The starting design was a 66-residue, two-helix minibinder set against a DUF4358 domain-containing protein from a Clostridiales bacterium. All structures and binding outcomes here were computed, and none was measured.

Target sequence: MKTTMKKVAAIVMVSAMALAMAACKKGAKKVSVDDFKKACEEVGLTVEDLGGGDGAKEQYEAKNADGSLEVTYVVAEKSDDAKKAFELSSKGTDSLEKLGADVKKSSGKLVVTMEDKIYAAAVYSGDMFLSISASADAEAVKTAKELASKLGI

Starting binder: MKKPKLARVVIRVINRWFGIIYDFLIEIYIEALEEGDEEGAEEIEKLKEEFYREFEKIIEEVEKEL

Predicted structure:
């Protein structure tokens, strides 16, 4: 029996159960810039202000030292563009559901987890688009989950 | 390349997400080879190709829409 295929099958079963539970939640909460900055600082990340222009009113980035955790926060000039950014960013996760990643979807929010190896989240609300991603490093994934919890994701 | 700043941000996010998926697929590919599971390894290679095709389509769509 091939252990790798058993792992994939087990992940599929767990993901289906978690997805059903997540369907009870509605709507994405808007995260203020101040709440974003505070949460990042509380988990040890420095927020870089990348400035506005060219479709974004405001743009921030935070990441850990080796880049295993990255966070992006954008206020779009057009609210429709925040929604498009979310929709386009989330399209790649359809294949991950078939691979058995734990994918939780609701209106304006997507969270993808794979044990302690992957955490990825995308959120839009109004003109705000937010993305959190961590991989390969269990501490980075743990920090990403803590950050998401502080942001109400 | 003259892309809107928002498009560059979104492409960076997508590149990041694709990289995470790709690295995970490499990890389970290596596990399959270590277990002697050549059929599993081949299936993983097919999934990697599928992700590459989807990634290219998404990037083109971002450049068109943003």
């Amino acid at each position: 029996m091939k252990t790798t295929m058993k792992k994939v099958a087990a992940i599929v079963m767990v993901s289906a159960m978690a997805l059903a539970m997540a369907a009870c939640k509605k709507g994405a909460k808007k995260v203020s810039v101040d709440d974003f900055k505070k949460a990042c600082e509380e988990v040890g990340l420095t927020v870089e202000d990348l400035g506005g222009g060219d479709g974004a009113k405001e743009q921030y980035e935070a990441k850990n030292a080796d880049g295993s955790l990255e966070v992006t926060y954008v206020v779009a000039e057009k609210s429709d563009d925040a929604k498009k950014a979310f929709e386009l960013s989330s399209k790649g996760t359809d294949s991950l559901e078939k691979l058995g990643a734990d994918v939780k979807k609701s209106s304006g929010k997507l969270v993808v987890t794979m044990e302690d190896k992957i955490y990825a989240a995308a959120v839009y609300s109004g003109d705000m688009f937010l993305s959190i991603s961590a991989s390969a490093d269990a501490e980075a994934v743990k920090t990403a989950k803590e950050l998401a919890s502080k942001l109400g994701i | 390349m003259k892309k809107p700043k928002l498009a560059r941000v979104v492409i960076r996010v997508i590149n990041r997400w694709f990289g995470i998926i790709y690295d995970f697929l490499i990890e389970i590919y290596i596990e399959a080879l270590e277990e002697g599971d050549e059929e599993g390894a081949e299936e993983i290679e097919k999934l990697k190709e599928e992700f590459y095709r989807e990634f290219e389509k998404i990037i083109e769509e971002v450049e068109k829409e943003l």

The binder's first helix lay across the target's strands. At one end, binder Lys5 and Leu6 made backbone hydrogen bonds to a glycine-rich target loop. Further along, binder Arg12 and Arg16 met a polar patch around target Glu70, and binder Trp17, Ile20, Ile21 and Phe24 faced a largely hydrophobic surface. The second helix ran beside the target's mostly helical stretch from Asp81 to Leu99. Each candidate was made from the running best and compared with it.

## Candidate 1: L25F/E54M

L25F/E54M ranked about the same as the start and was not kept. Binder Leu25 had only grazed target Leu99, and phenylalanine found no steady partner. Binder Met54 brushed target Lys91, Gly92 and Ser95, where glutamate had brushed Lys91. Adding hydrophobic surface probably does little when so little of it gets buried.

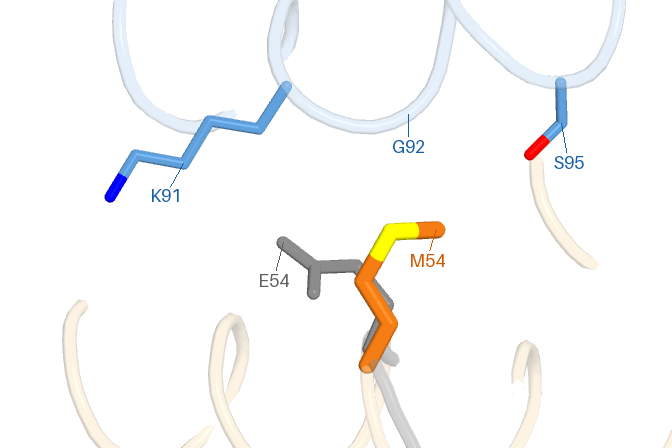
E54M beside target Lys91, Gly92 and Ser95, with the old side chain gray, the new one orange and target residues blue. The close-ups each come from a single predicted structure, whose polar contacts are dashed; the text goes by what most predictions agree on, which may be fewer bonds.

## Candidate 2: I20L/F24Y/D37W

I20L/F24Y/D37W left predicted binding essentially unchanged, so the start remained the running best. Binder Leu20 still rested on target Ile118 and Ser135, and binder Tyr24 on target Met114. At binder position 37, a salt bridge to target Lys2 gave way to tryptophan contacts with target Thr4, Met5 and Val8. A flat result for a group can hide effects that cancel.

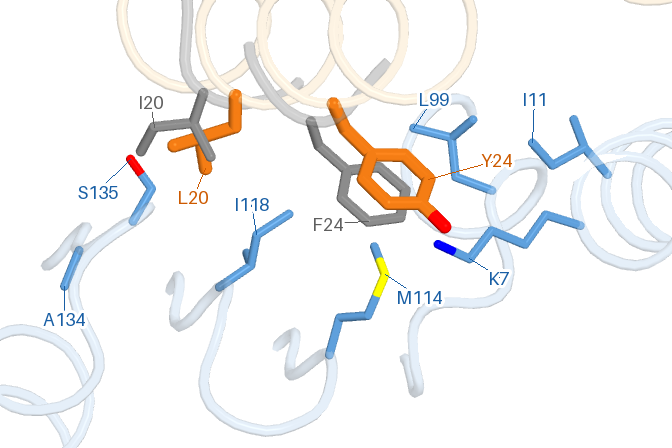
I20L and F24Y, with target residues including Leu99, Met114, Ile118 and Ser135.

## Candidate 3: L6N/V13Y/I28L

L6N/V13Y/I28L ranked worse and was dropped. The binder could not be placed with confidence, so only the old contacts offered clues. Binder Leu6 had sat by target Asp54 and Asp81, and binder Val13 against target Ser131, while binder Ile28 hardly reached the target. Tyrosine may have been too bulky between helix and sheet, but no edit could be singled out.

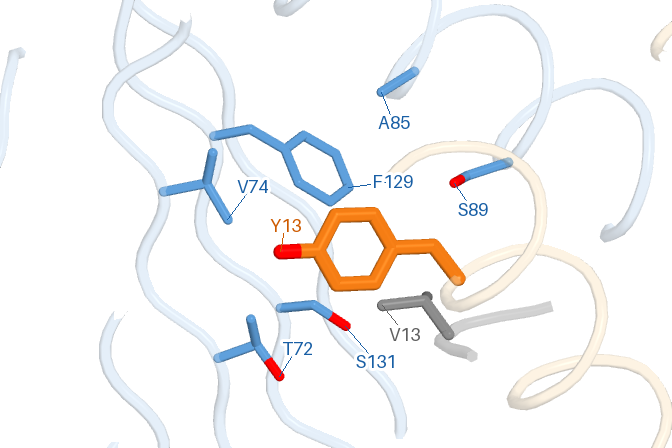
V13Y among target Thr72, Val74, Ala85, Ser89, Phe129 and Ser131.

## Candidate 4: F24Y

F24Y alone was predicted to improve binding and became the running best. The binder's ring kept its contact with target Met114 and now also lay against target Leu99. Tyrosine preserves an aromatic face while adding a polar tip, which may suit the rim of a hydrophobic patch. Its companions in candidate 2 had apparently masked the benefit.

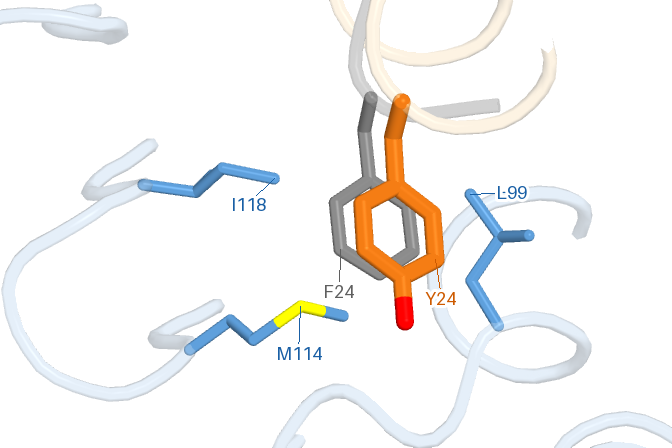
F24Y with target Leu99, Met114 and Ile118.

## Candidate 5: R16Y/E43I/E54T

Predicted affinity was lower with R16Y/E43I/E54T, and the set was discarded. Binder Arg16 had formed a salt bridge with target Glu70 and hydrogen bonds to target Ser133 and the Gly67 backbone. Tyrosine found other hydrogen bonds, to target Ser68 and Ser135, but could not replace the charge pair. Binder Thr54 lost glutamate's hydrogen bond to target Ser95, while binder Ile43 gained contact with target Met5 and Val8. The missing salt bridge was a plausible cause, though not an isolated one.

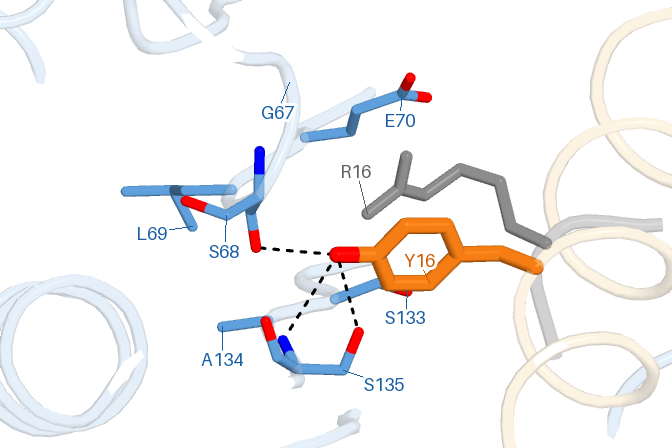
R16Y near target Gly67, Ser68, Glu70, Ser133 and Ser135.

## Candidate 6: E43D

E43D made no appreciable difference to the ranking and was left behind. Binder Glu43 had skimmed target Val8, and the shorter aspartate lay against target Val12. Either way, an acid faced a hydrophobic side chain, a pairing unlikely to contribute much.

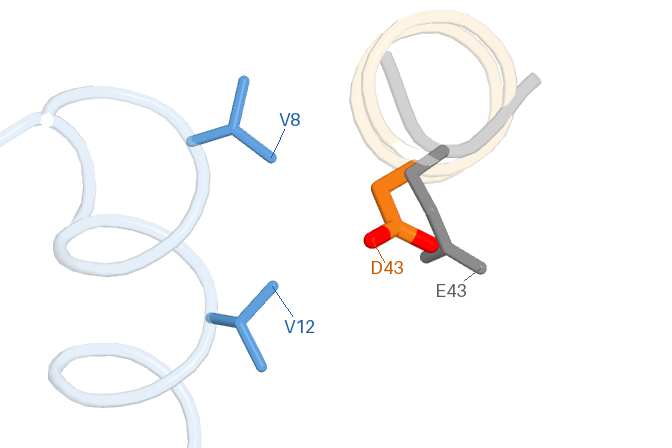
E43D beside target Val8 and Val12.

## Candidate 7: V13N/I58V

With V13N/I58V, predicted binding held level and the running best stood. Binder Asn13 hydrogen-bonded to target Ser131, which valine had simply touched, and binder residue 58 shifted its contact from target Lys91 to Gly92. An amide must shed water to enter an interface, so the new bond may only have repaid that cost.

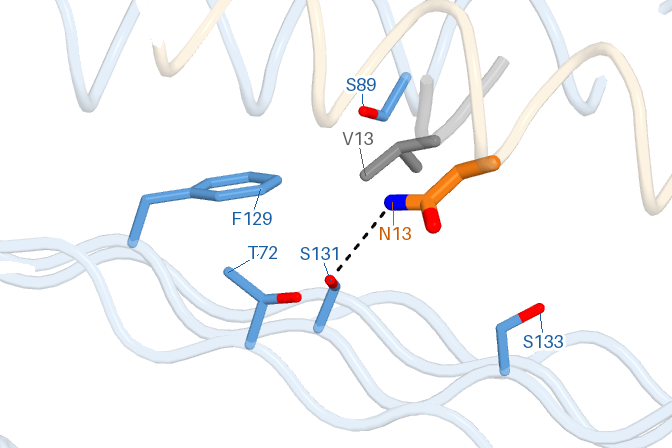
V13N with target Thr72, Ser89, Phe129, Ser131 and Ser133.

## Candidate 8: I21F

I21F gave a predicted gain and was carried forward alongside F24Y. Binder Ile21 had touched Ser95, Leu96 and Leu99 on a target helix. Phenylalanine kept both leucines and reached across to target Val112, Met114 and Ile118 on the strands. The larger ring probably filled the hydrophobic space between helix and sheet more completely, outweighing small losses such as binder Tyr24's contact with target Leu99.

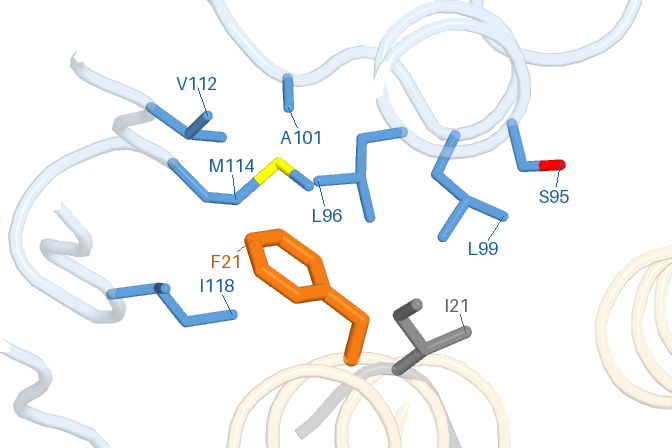
I21F among target Leu96, Leu99, Val112, Met114 and Ile118.

## Candidate 9: K5R/I20E/E35A

The K5R/I20E/E35A candidate was predicted to bind more weakly and was set aside. Binder Arg5 still held the target's glycine-rich loop, bonding to the backbone of Gly51 and Gly52 instead of Leu50 and Gly51. Binder Glu20 added hydrogen bonds to target Ser133 and Ser135 but put a charge against hydrophobic target Ile118. Binder Ala35 lost the hydrogen bonds to target Thr4. Partly burying the acid may have been costly, although the other edits could have shared the blame.

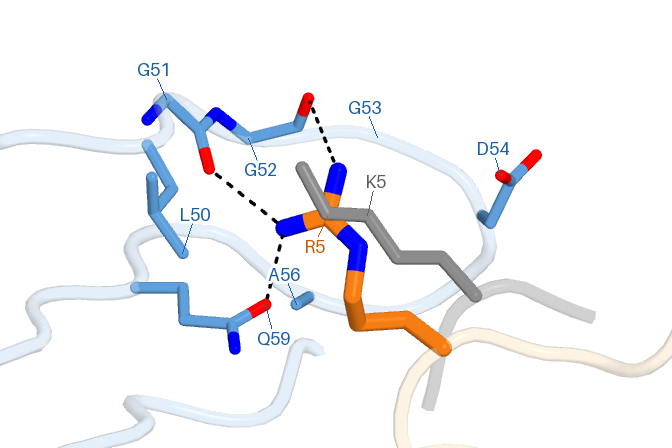
K5R along target Leu50 to Asp54, with Ala56 and Gln59.

## Candidate 10: F21N/E65I

F21N/E65I was predicted to impair binding, and neither edit survived. Binder Asn21 retained only target Leu96 from the cluster that phenylalanine had spanned. Binder residue 65 moved from target Leu88 to Lys84. Despite that second change, the result fitted candidate 8 in suggesting that position 21 benefits from a large nonpolar side chain.

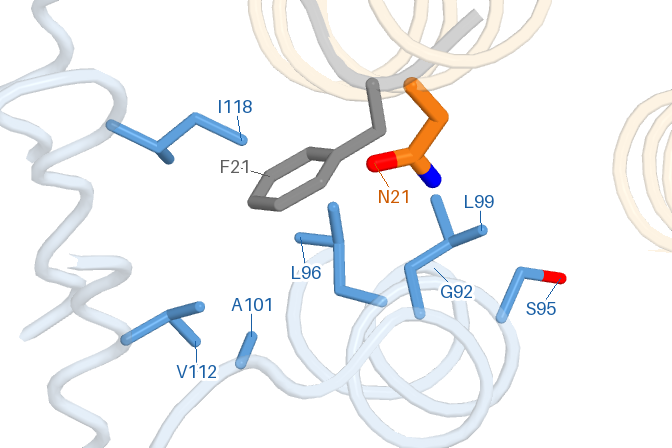
F21N with target residues including Leu96, Leu99, Val112 and Ile118.

## Candidate 11: L47W

L47W ranked level with the running best and was not adopted. Binder Leu47 had leaned on target Ile11, and tryptophan added target Val12 and Leu99. Meanwhile, binder Phe21 lost its own contact with that leucine, so the indole may have redistributed packing more than it added any.

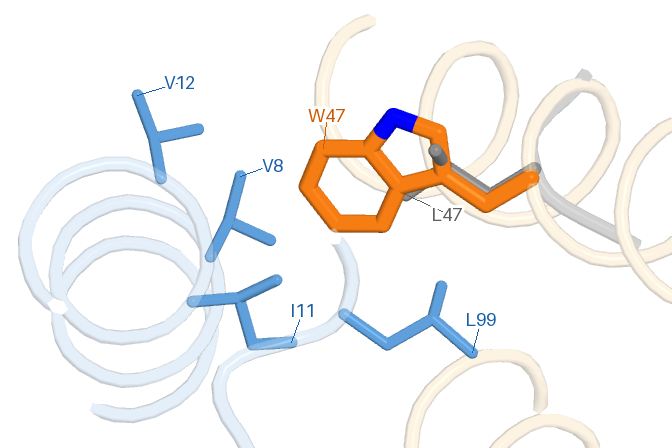
L47W near target Val8, Ile11, Val12 and Leu99.

## Candidate 12: V9T/E35N/I58A

V9T/E35N/I58A ranked better, and all three edits entered the running best. Binder Val9 had touched target Gln59 and Val74. Threonine, similar in shape but carrying a hydroxyl, gave up the valine contact and hydrogen-bonded to the glutamine. Binder Asn35 let go of target Thr4, and binder Ala58 still reached target Lys91. Elsewhere, binder Ile14, Ile20 and Phe21 gained contacts with target Leu88, Ser133 and Ala120, respectively. The new hydrogen bond or a subtle reseating of the helices could have helped, but the credit belonged to the set.

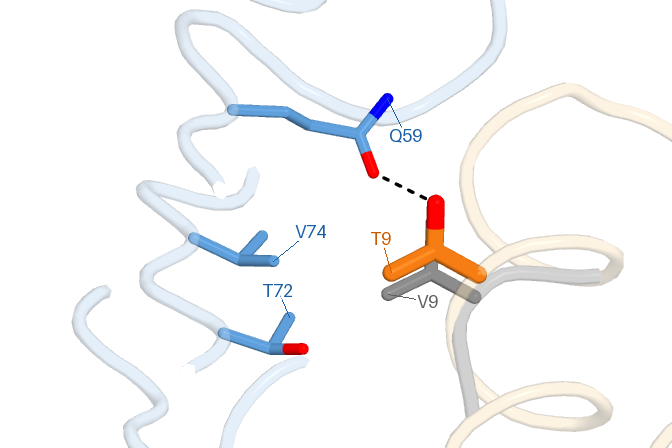
V9T with target Gln59, Thr72 and Val74.

## Candidate 13: L6V/R16N

L6V/R16N brought a large predicted loss and was rejected. Binder Leu6 had made a backbone hydrogen bond with target Asp54 and nestled against target Gly55 and Asp81, whereas valine made only glancing contact. Binder Asn16 hydrogen-bonded to target Glu70 and Ser133, but lacked arginine's salt bridge and its bonds to the target backbone at Gly67, Ser68 and Ser133. Two anchors appeared to loosen at once. Both replacements also favor helices less than the originals, which may have added to the cost.

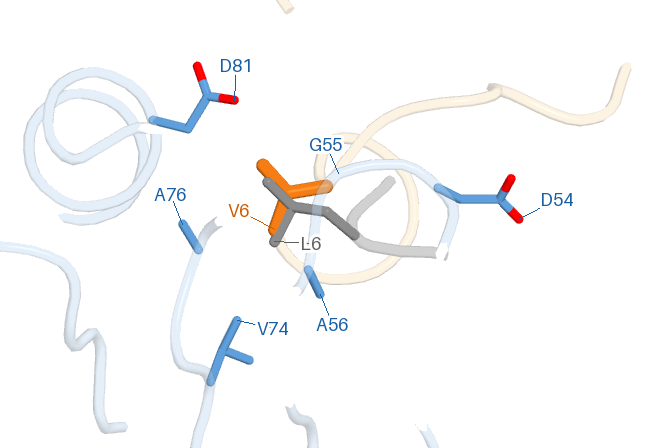
L6V among target Asp54, Gly55, Ala56, Val74, Ala76 and Asp81.

## Candidate 14: E61A

Predicted affinity hardly moved with E61A, so the glutamate stayed. Binder Glu61 had rested against target Leu88, which alanine only just reached, and binder Glu65 picked up contact with that leucine. The long acidic side chain seemed dispensable.

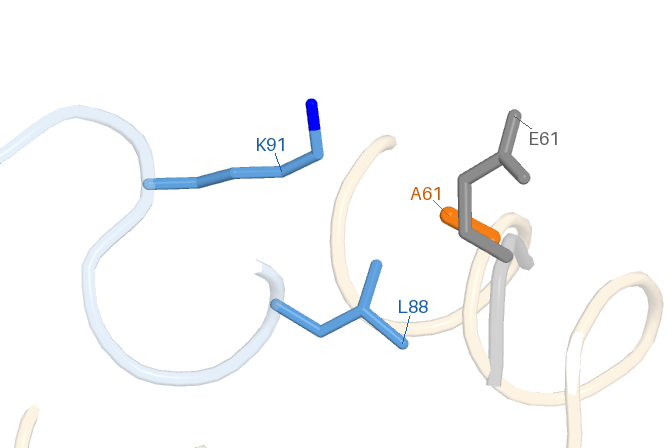
E61A beside target Leu88 and Lys91.

## Candidate 15: P4S/L47W

The P4S/L47W candidate was predicted to bind more tightly and took over as the running best. Binder Ser4 touched target Asp54 as proline had, and neighboring binder Lys5 gained a backbone hydrogen bond to that aspartate. Binder Leu47 by now sat against target Lys98 and Leu99, and tryptophan extended this to target Ser95. L47W alone had been neutral in candidate 11, where it faced partly different neighbors. The gain could therefore have come from serine, from the tryptophan's new setting, or from both.

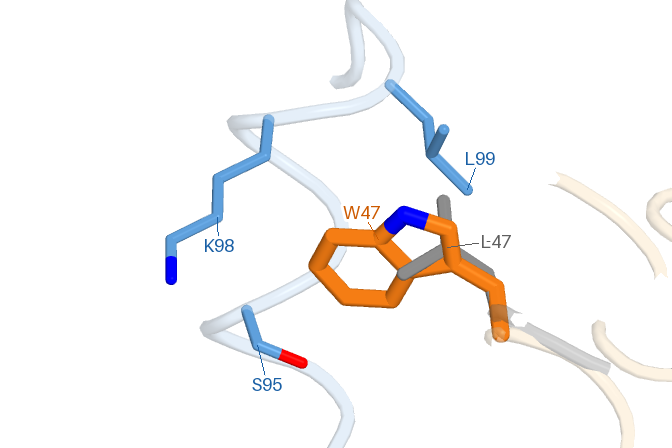
L47W with target Ser95, Lys98 and Leu99.

## Candidate 16: I14L

I14L ranked far worse, and isoleucine was retained. Binder Ile14 had contacted target Leu88 and Ser89, while leucine reached only the serine. Binder Trp17, Phe21 and Phe51 also lost contacts with target Ser90, Thr93 and Gly92, respectively, although some contacts appeared elsewhere. Moving the side chain's branch point may have disturbed the fit along this whole stretch, but the contacts only partly explained so large a drop.

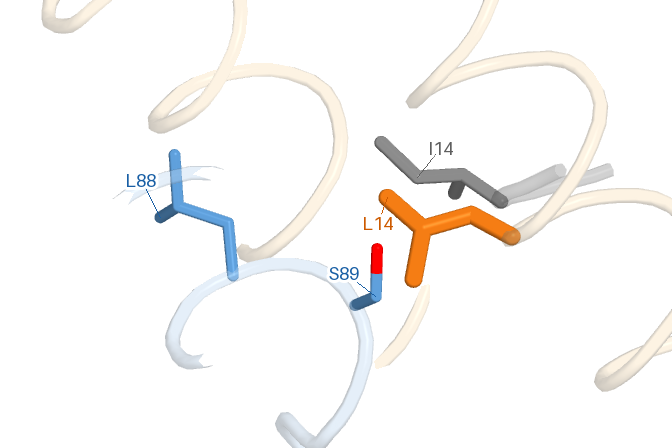
I14L beside target Leu88 and Ser89.

## Candidate 17: E54Y

E54Y produced neither a predicted gain nor a loss and was not kept. Binder Tyr54 lay against target Lys91 and Gly92 as glutamate had, without the salt bridge to the lysine. That charge pair was probably worth little, as is common for exposed ones, or else the ring made up for it.

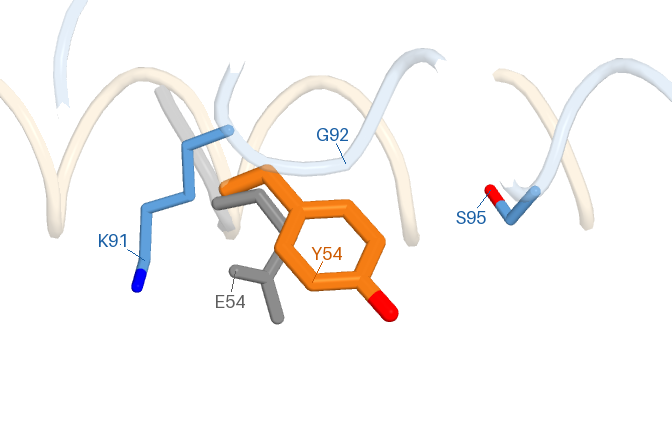
E54Y near target Lys91, Gly92 and Ser95.

## Candidate 18: E61A

E61A, tried on the newer running best, again ranked about the same and was passed over. This time binder Ala61 kept contact with target Leu88, while binder Val62 lost it. Similar results in two backgrounds suggested that this glutamate contributed little.

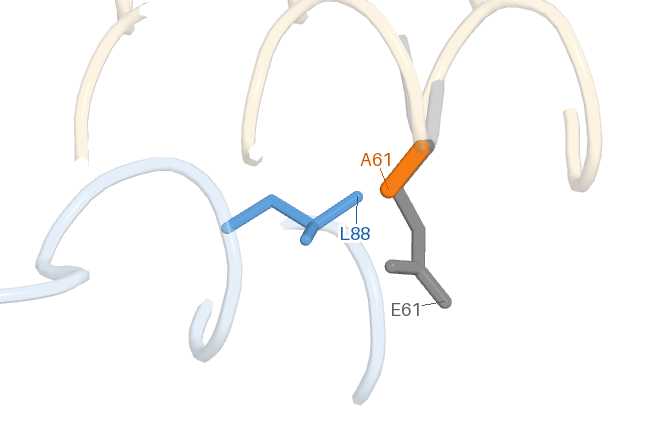
E61A with target Leu88.

## Candidate 19: W17M

W17M was predicted to impair binding, leaving the running best unchanged. Binder Trp17 had fitted between target Ser89, Ser90 and Thr93 on one side and target Ala120, Ala121 and Ala122 on the other, with a hydrogen bond to target Ser131. Methionine merely brushed this site. Small target side chains presumably left room for a broad indole, and the slimmer methionine could neither fill it nor donate the hydrogen bond.

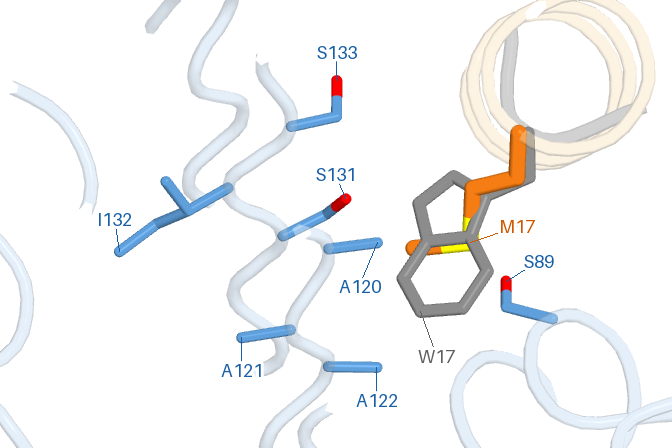
W17M with target residues including Ser89, Ala120, Ala121, Ala122 and Ser131.

## The resulting design and what the predictions favor

The overall best was candidate 15, which carried P4S/V9T/I21F/F24Y/E35N/L47W/I58A. It ranked far better than the start, and its interface was predicted with confidence.

Final binder: MKKSKLARTVIRVINRWFGIFYDYLIEIYIEALENGDEEGAEEIEKWKEEFYREFEKAIEEVEKEL

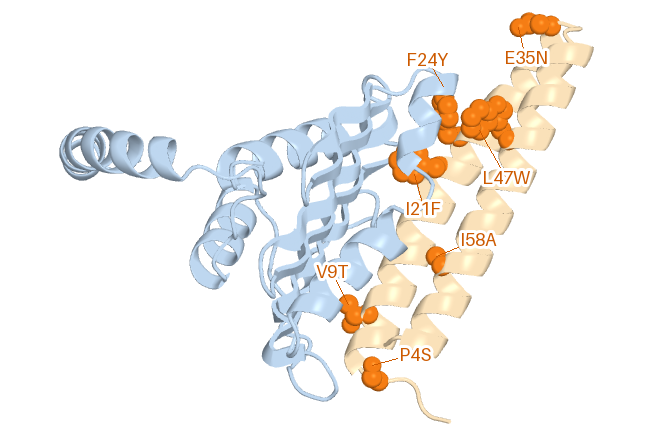
The whole final complex, with the target pale blue, the binder pale orange and side chains that differ from the start as orange spheres.

Against this target, the predictions favor a closely fitted core on the binder's first helix. That means isoleucine at 14 against target Leu88 and Ser89, tryptophan at 17 over the target's alanine-rich strand, phenylalanine at 21 between target Leu96 and the sheet, and tyrosine at 24 beside target Met114. Each of these preferences was supported by a single edit.

The evidence around that core came from grouped edits and is less certain. It favors binder leucine at 6 by the glycine-rich loop, arginine at 16 for target Glu70 and the nearby backbone, and a nonpolar residue at 20 against target Ile118. Binder Ser4, Thr9, Trp47 and Ala58 all contacted the target and arrived in sets that ranked better. Binder positions 43, 54 and 61 each tolerated a lone substitution without benefiting.

The predictions argue against shrinking the aromatics at 17 and 21, trading the charge at 16 or the hydrophobic side chain at 20 for hydrogen bonds, and possibly adding bulk at 13. They also warn against treating leucine and isoleucine as interchangeable at 14, where shape alone made a large predicted difference.